The binder covers a mostly helical surface of its target, a DUF1476 domain-containing protein from Alphaproteobacteria, where phenylalanine and methionine side chains lie among acidic and basic ones. It is a 65-residue minibinder that meets this surface with its first and third helices and its C-terminal residue.

Target sequence: MTTFNDREKGFEAKFSHDQDLQFRVRMRRNKLAGLWAAELLGLEGKAAQTYAKACCEADFEVPGDQDVIDKIRGDLTAKGIDRSDHLIQAELDRLMIVAKEEIAAEEG

Starting binder sequence: QLSRRERRRRMLRIMLMYLLERARRKRRSGKASEEIEEVIAVIEALLNSPDFDDDEAMDVVFDLI

Every structure and binding effect described here is computed, not measured. Each step makes one edit to the parent sequence, meaning the best design up to that point.

## Met58 in the third helix

Is arginine in place of the binder's Met58 likely to strengthen binding? No, it is predicted to weaken it. Methionine rests against the target's Lys53, Glu57 and Phe60, whereas the arginine variant cannot be placed reliably on the target. A positive charge may be unwelcome between a lysine and an aromatic ring, so Met58 stays.

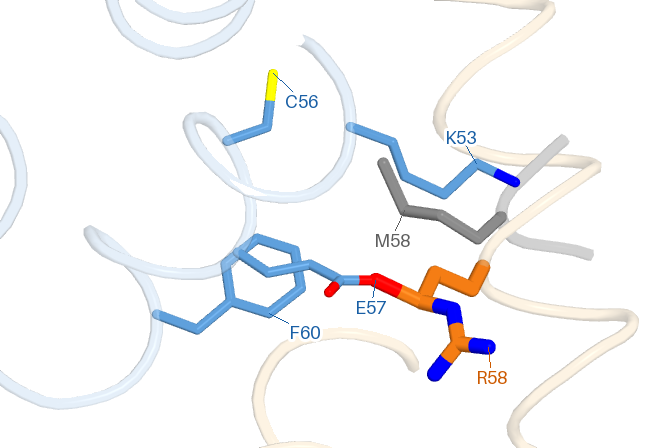
Arginine (orange) in place of Met58 (gray), with the target's Lys53, Cys56, Glu57 and Phe60 in blue. Dashes in these pictures mark polar contacts in a single prediction; some don't hold up in repeat predictions, and the text doesn't count them.

## Glu21 in the first helix

True or false: with aspartate in place of Glu21, the binder holds less tightly than the parent sequence? False; predicted binding is roughly equal. Neither acid makes lasting contact with the target, which probably explains why shortening the side chain matters little. Glu21 is kept.

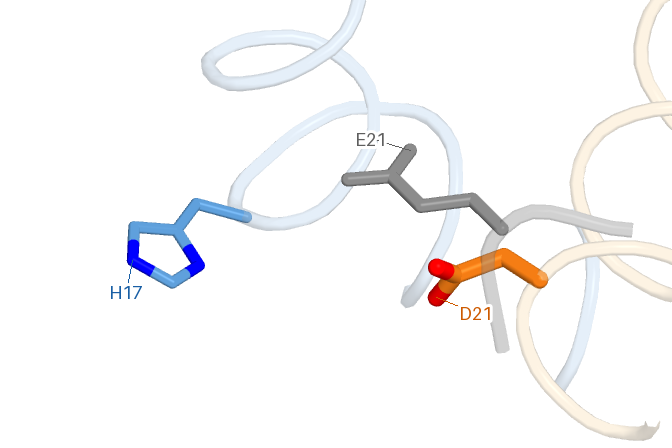
Aspartate in place of Glu21, with the target's His17.

## Ile14 in the first helix

Can a binder with arginine in place of Ile14 out-bind the parent sequence? Yes, and by a large predicted margin. Isoleucine only grazes the target's Asp20, while the longer, positively charged arginine forms a salt bridge with it, the likely source of the gain. The binder's Ile65 also settles against the target's Arg24 and gains a backbone hydrogen bond to it. Arg14 is carried forward.

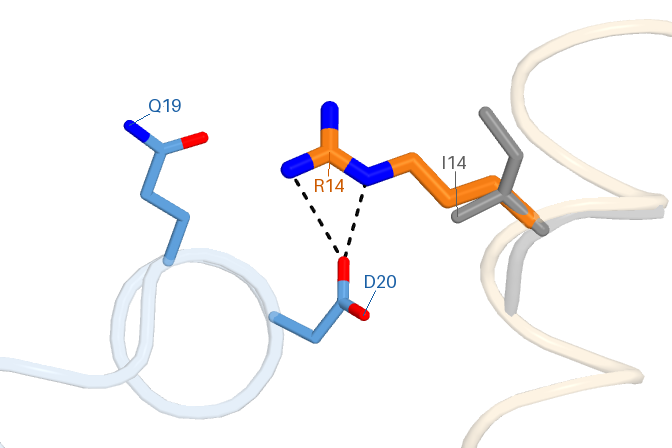
Arginine in place of Ile14, with the target's Gln19 and Asp20.

## Arg22 in the first helix

Is glutamate in place of the binder's Arg22 likely to strengthen binding? No, the prediction is neutral. Arginine lies against the target's like-charged Arg24 and pairs with its Glu107. Glutamate pairs with Arg24 but sits near Glu107, apparently trading one repulsion for another. A backbone hydrogen bond to Arg24 also shifts from the binder's Ile65 to its Leu64. The edit is not adopted.

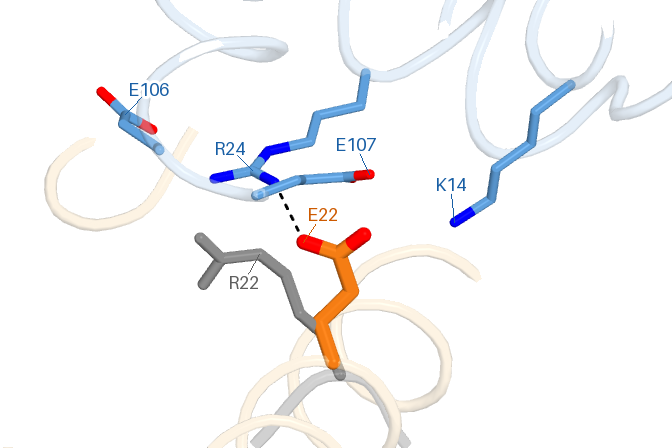
Glutamate in place of Arg22, with the target's Arg24, Glu106 and Glu107.

## Arg4 in the first helix

True or false: lysine in place of the binder's Arg4 loosens binding? False; the computed result is about the same. Arginine forms a salt bridge with the target's Glu61, while lysine finds no regular partner, suggesting that this bridge adds little. The parent keeps Arg4.

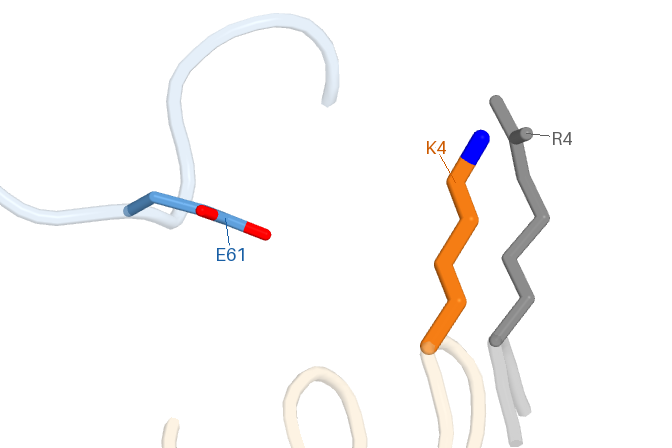
Lysine in place of Arg4, with the target's Glu61.

## A ring at position 14

Can a binder with phenylalanine in place of Arg14 out-bind the parent sequence? No, it is predicted to fall short. The uncharged ring cannot replace the salt bridge to the target's Asp20 and makes no stable contact of its own. The binder's Ile65 also leaves the target's Arg24 and leans on its Lys31. Arg14 stays.

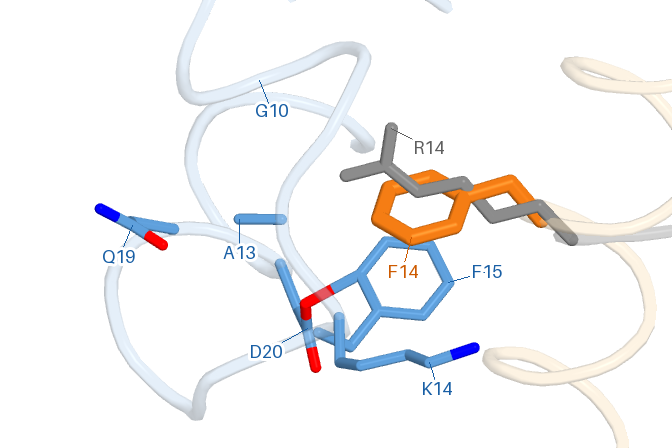
Phenylalanine in place of Arg14, with target residues including Gln19 and Asp20.

## Ile65 at the C-terminus

Is lysine in place of the binder's Ile65 likely to strengthen binding? No, predicted binding is far weaker. Isoleucine nestles against the target's Arg24 and Met27, with backbone hydrogen bonds to Arg24 and Arg28. With lysine, no dependable arrangement of the complex emerges. Exchanging a hydrophobic side chain for a positive one beside these arginines plausibly dislodges an anchor, and the edit is dropped.

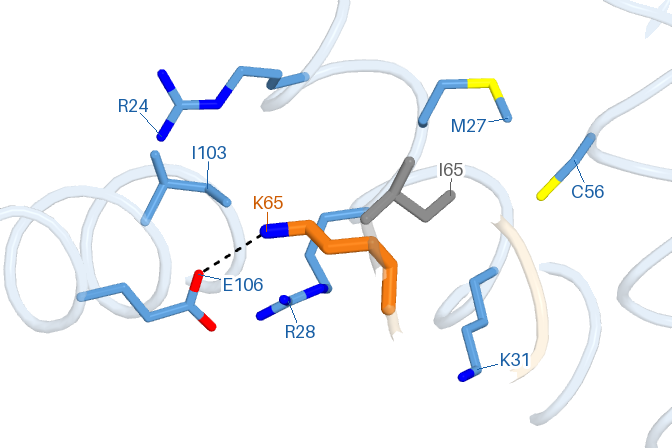
Lysine in place of Ile65, with the target's Arg24, Met27, Arg28 and Lys31.

## An amide at position 18

True or false: asparagine in place of the binder's Tyr18 loosens binding? True, according to the prediction. Tyrosine spreads across the target's Asp20, Leu21 and Arg24. Asparagine reaches only Arg24, and its new hydrogen bond there seems not to repay the lost packing. The binder's Ile65 again exchanges the target's Arg24 for its Lys31. The parent is unchanged.

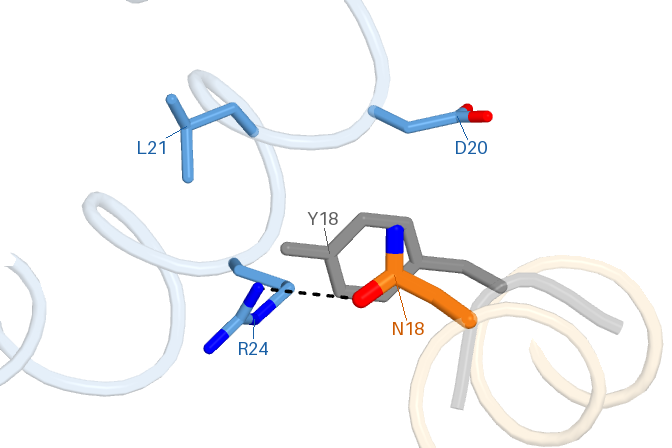
Asparagine in place of Tyr18, with the target's Asp20, Leu21 and Arg24.

## The hydroxyl of Tyr18

Can a binder with phenylalanine in place of Tyr18 out-bind the parent sequence? No, its modelled binding is weaker. Without the hydroxyl, the ring still meets the target's Asp20 and Arg24 but misses Leu21, and the binder's Ile65 lets go of Arg24. A ring may sit less comfortably on this charged surface without its polar tip. The edit is set aside.

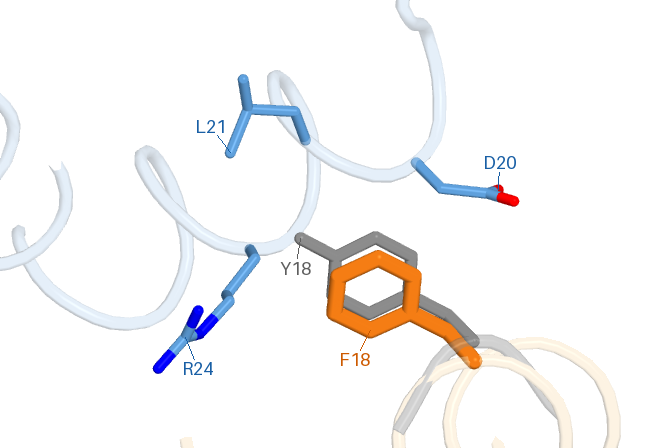
Phenylalanine in place of Tyr18, with the target's Asp20, Leu21 and Arg24.

## Lys31 in a binder loop

Is valine in place of the binder's Lys31 likely to strengthen binding? No, it is expected to be neutral. Neither residue engages the target consistently in this comparison, so there seems little to gain or lose. Lysine remains.

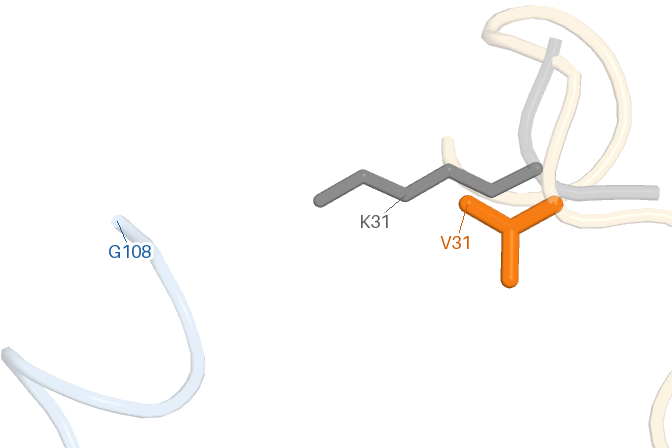
Valine in place of the binder's Lys31, with the target's Gly108.

## A branched side chain at position 18

True or false: isoleucine in place of the binder's Tyr18 loosens binding? False; predicted binding is tighter. Isoleucine keeps contact with the target's Asp20 and Arg24 and exchanges Leu21 for Phe23. Nearby, the binder's Arg14 gains contact with Phe23 and a hydrogen bond to the backbone of the target's Gln19, while the binder's Met15 moves from Arg24 to the target's Met27.

The compact hydrophobic side chain may let the helix seat better around Phe23. The binder's Ile65 loses Arg24 here too, so that loss alone cannot explain the asparagine and phenylalanine results. Ile18 joins Arg14 in the parent sequence.

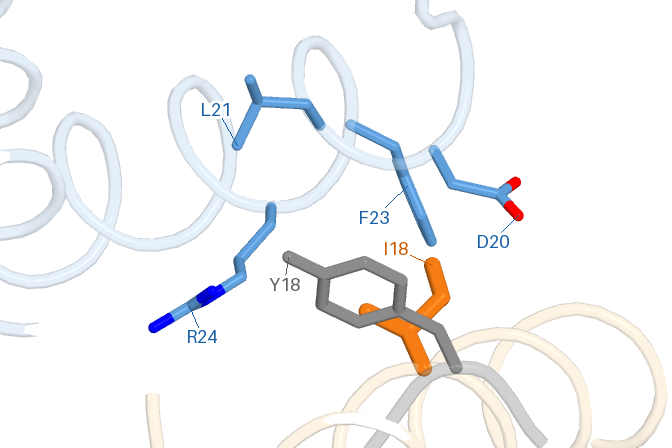
Isoleucine in place of Tyr18, with the target's Asp20, Leu21, Phe23 and Arg24.

## Arg22 alongside Ile18

With Ile18 present, can a binder with glutamate in place of Arg22 out-bind the parent sequence? Yes, it is predicted to. Glutamate gives up salt bridges to the target's Glu106 and Glu107, remaining near the latter, but turns repulsion from the target's Arg24 into a salt bridge. The binder's Met15 and Leu19 close in on Arg24, and its Leu64 adds a backbone hydrogen bond there.

This edit was neutral alongside Tyr18, so its value appears to depend on its neighbours, perhaps through the extra packing around Arg24. Glu22 is carried forward.

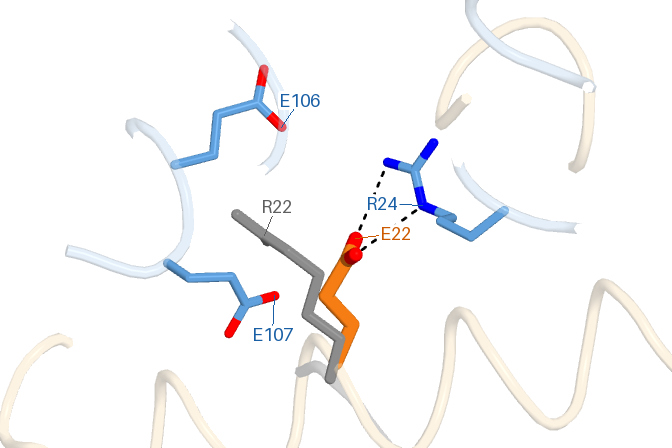
Glutamate in place of Arg22, with the target's Arg24, Glu106 and Glu107.

## Leu12 in the first helix

Is methionine in place of the binder's Leu12 likely to strengthen binding? No, computed binding hardly moves. Both side chains lie against the target's Phe60, which seems to accept either hydrophobic partner. Leu12 stays.

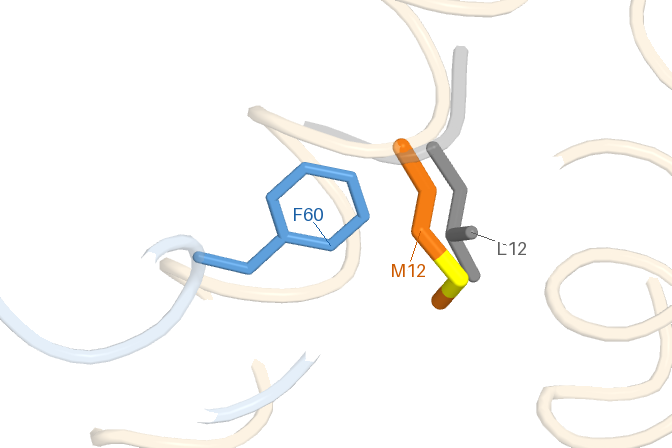
Methionine in place of Leu12, with the target's Phe60.

## Glu56 in the third helix

True or false: arginine in place of the binder's Glu56 loosens binding? False; the predictions are about level. Neither residue has a persistent target partner, and although the binder's Phe62 loses touch with the target's Cys56, no cost is apparent. Glu56 is retained.

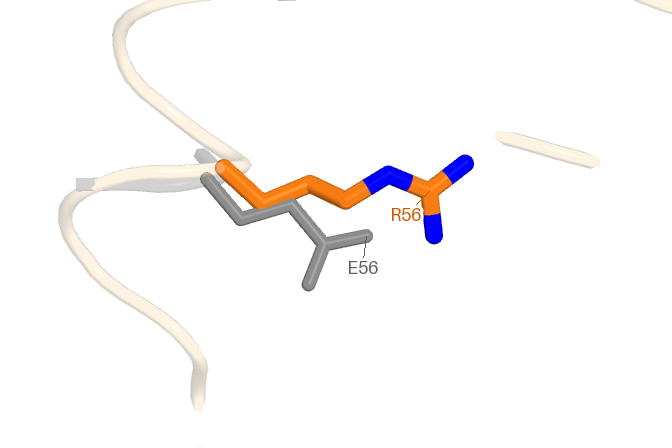
Arginine in place of Glu56, with no target residue near enough to draw.

## Isoleucine at position 14

Can a binder with isoleucine in place of Arg14, restoring the starting residue, out-bind the parent sequence? No, it falls short in the prediction. Isoleucine loses the salt bridge to the target's Asp20, the hydrogen bond to Gln19 and the contact with Phe23. The binder's Met15, Leu19 and Leu64 also disengage from the target's Arg24, suggesting that Arg14 helps position the wider interface. Arginine is kept.

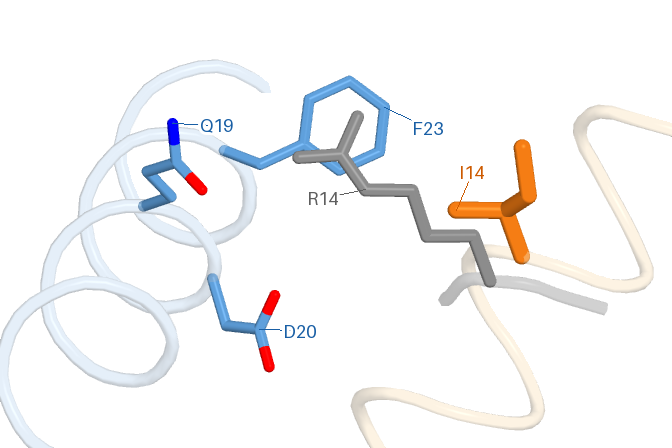
Isoleucine in place of Arg14, with the target's Gln19, Asp20 and Phe23.

## Valine at position 14

Is valine in place of the binder's Arg14 likely to strengthen binding? No, it is expected to weaken it. Valine still touches the target's Phe23 but has no polar group for Gln19 or Asp20. The target's Arg24 also loses its contact with the binder's Met15 and a backbone hydrogen bond that Ile65 makes in this parent. The edit is discarded.

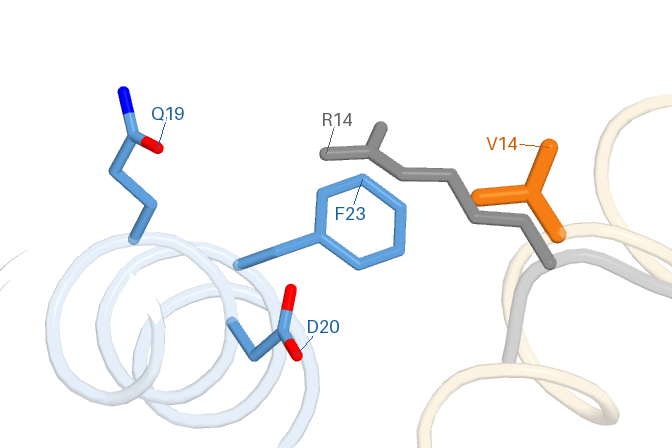
Valine in place of Arg14, with the target's Gln19, Asp20 and Phe23.

## Phenylalanine at position 14

True or false: with Ile18 and Glu22 present, phenylalanine in place of the binder's Arg14 loosens binding? True, modelled binding is weaker. Like valine, the ring keeps the target's Phe23, forfeits Gln19 and Asp20, and brings the same losses at Arg24. Hydrophobic bulk seems a poor substitute for arginine's charge and hydrogen bonding, so Arg14 remains.

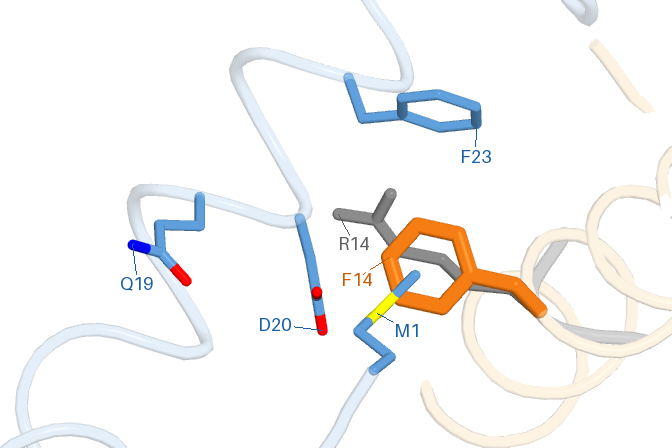
Phenylalanine in place of Arg14, with the target's Gln19, Asp20 and Phe23.

## Val61 in the third helix

Can a binder with isoleucine in place of Val61 out-bind the parent sequence? No, the prediction is a tie. Neither side chain stays in touch with the target, so the added carbon presumably has nothing there to grip. Val61 is kept.

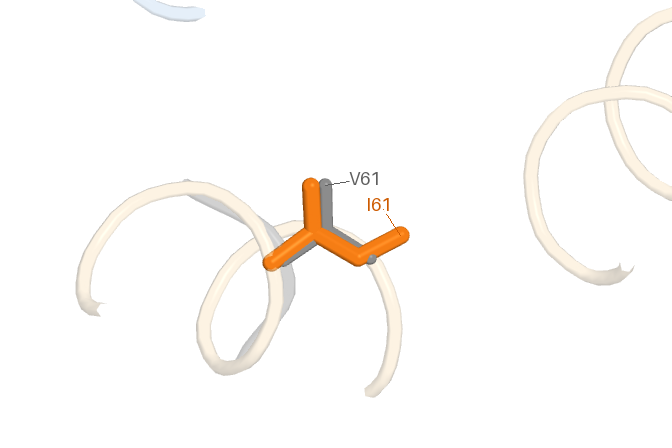
Isoleucine in place of Val61, with no target residue near enough to draw.

## Met11 in the first helix

Is glycine in place of the binder's Met11 likely to strengthen binding? No, its computed effect is neutral. Methionine lies across the target's Phe23 and Phe60, which glycine only brushes, and the binder's Arg8 shifts its packing from Phe60 to the target's Glu57. The contacts do not explain why removing a whole hydrophobic side chain costs so little. Met11 stays.

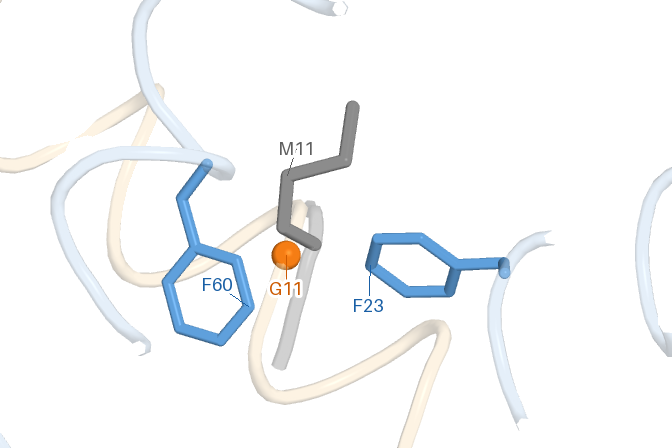
Glycine in place of Met11, with the target's Phe23 and Phe60.

## What the target wants

The best design carries arginine in place of Ile14, isoleucine in place of Tyr18 and glutamate in place of Arg22. Its interface is modelled with confidence, and its predicted binding is far better than the starting binder's.

Final binder sequence: QLSRRERRRRMLRRMLMILLEEARRKRRSGKASEEIEEVIAVIEALLNSPDFDDDEAMDVVFDLI

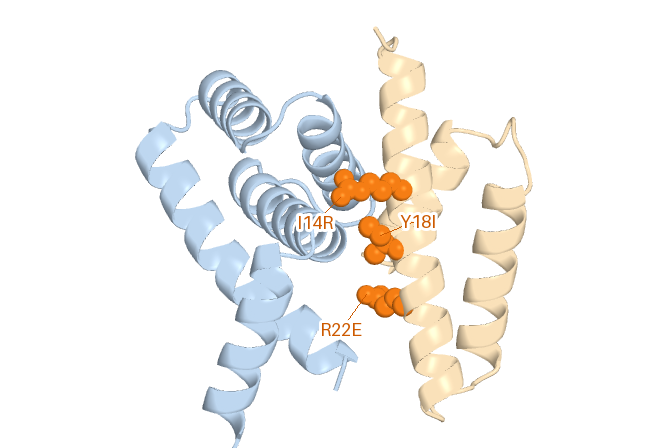
The whole final complex, with the target pale blue, the binder pale orange and the side chains that differ from the start as orange spheres.

Along the binder's first helix, the predictions favor arginine at position 14 to reach the target's Asp20 and Gln19, and a compact hydrophobic isoleucine at 18 beside Asp20 and Arg24. With that isoleucine present, they favor glutamate at 22 to pair with Arg24.

Toward the binder's C-terminus, they favor keeping hydrophobic Met58 against the target's Phe60 and Ile65 against its Met27. The binder's Phe62 also makes broad contact, though no edit tests it. Binder positions 4, 11, 12, 21, 31, 56 and 61 tolerate the edits tried without predicted gain.

The predictions argue against hydrophobic replacements at 14, asparagine or phenylalanine at 18, and a positive side chain at 58 or, above all, at 65.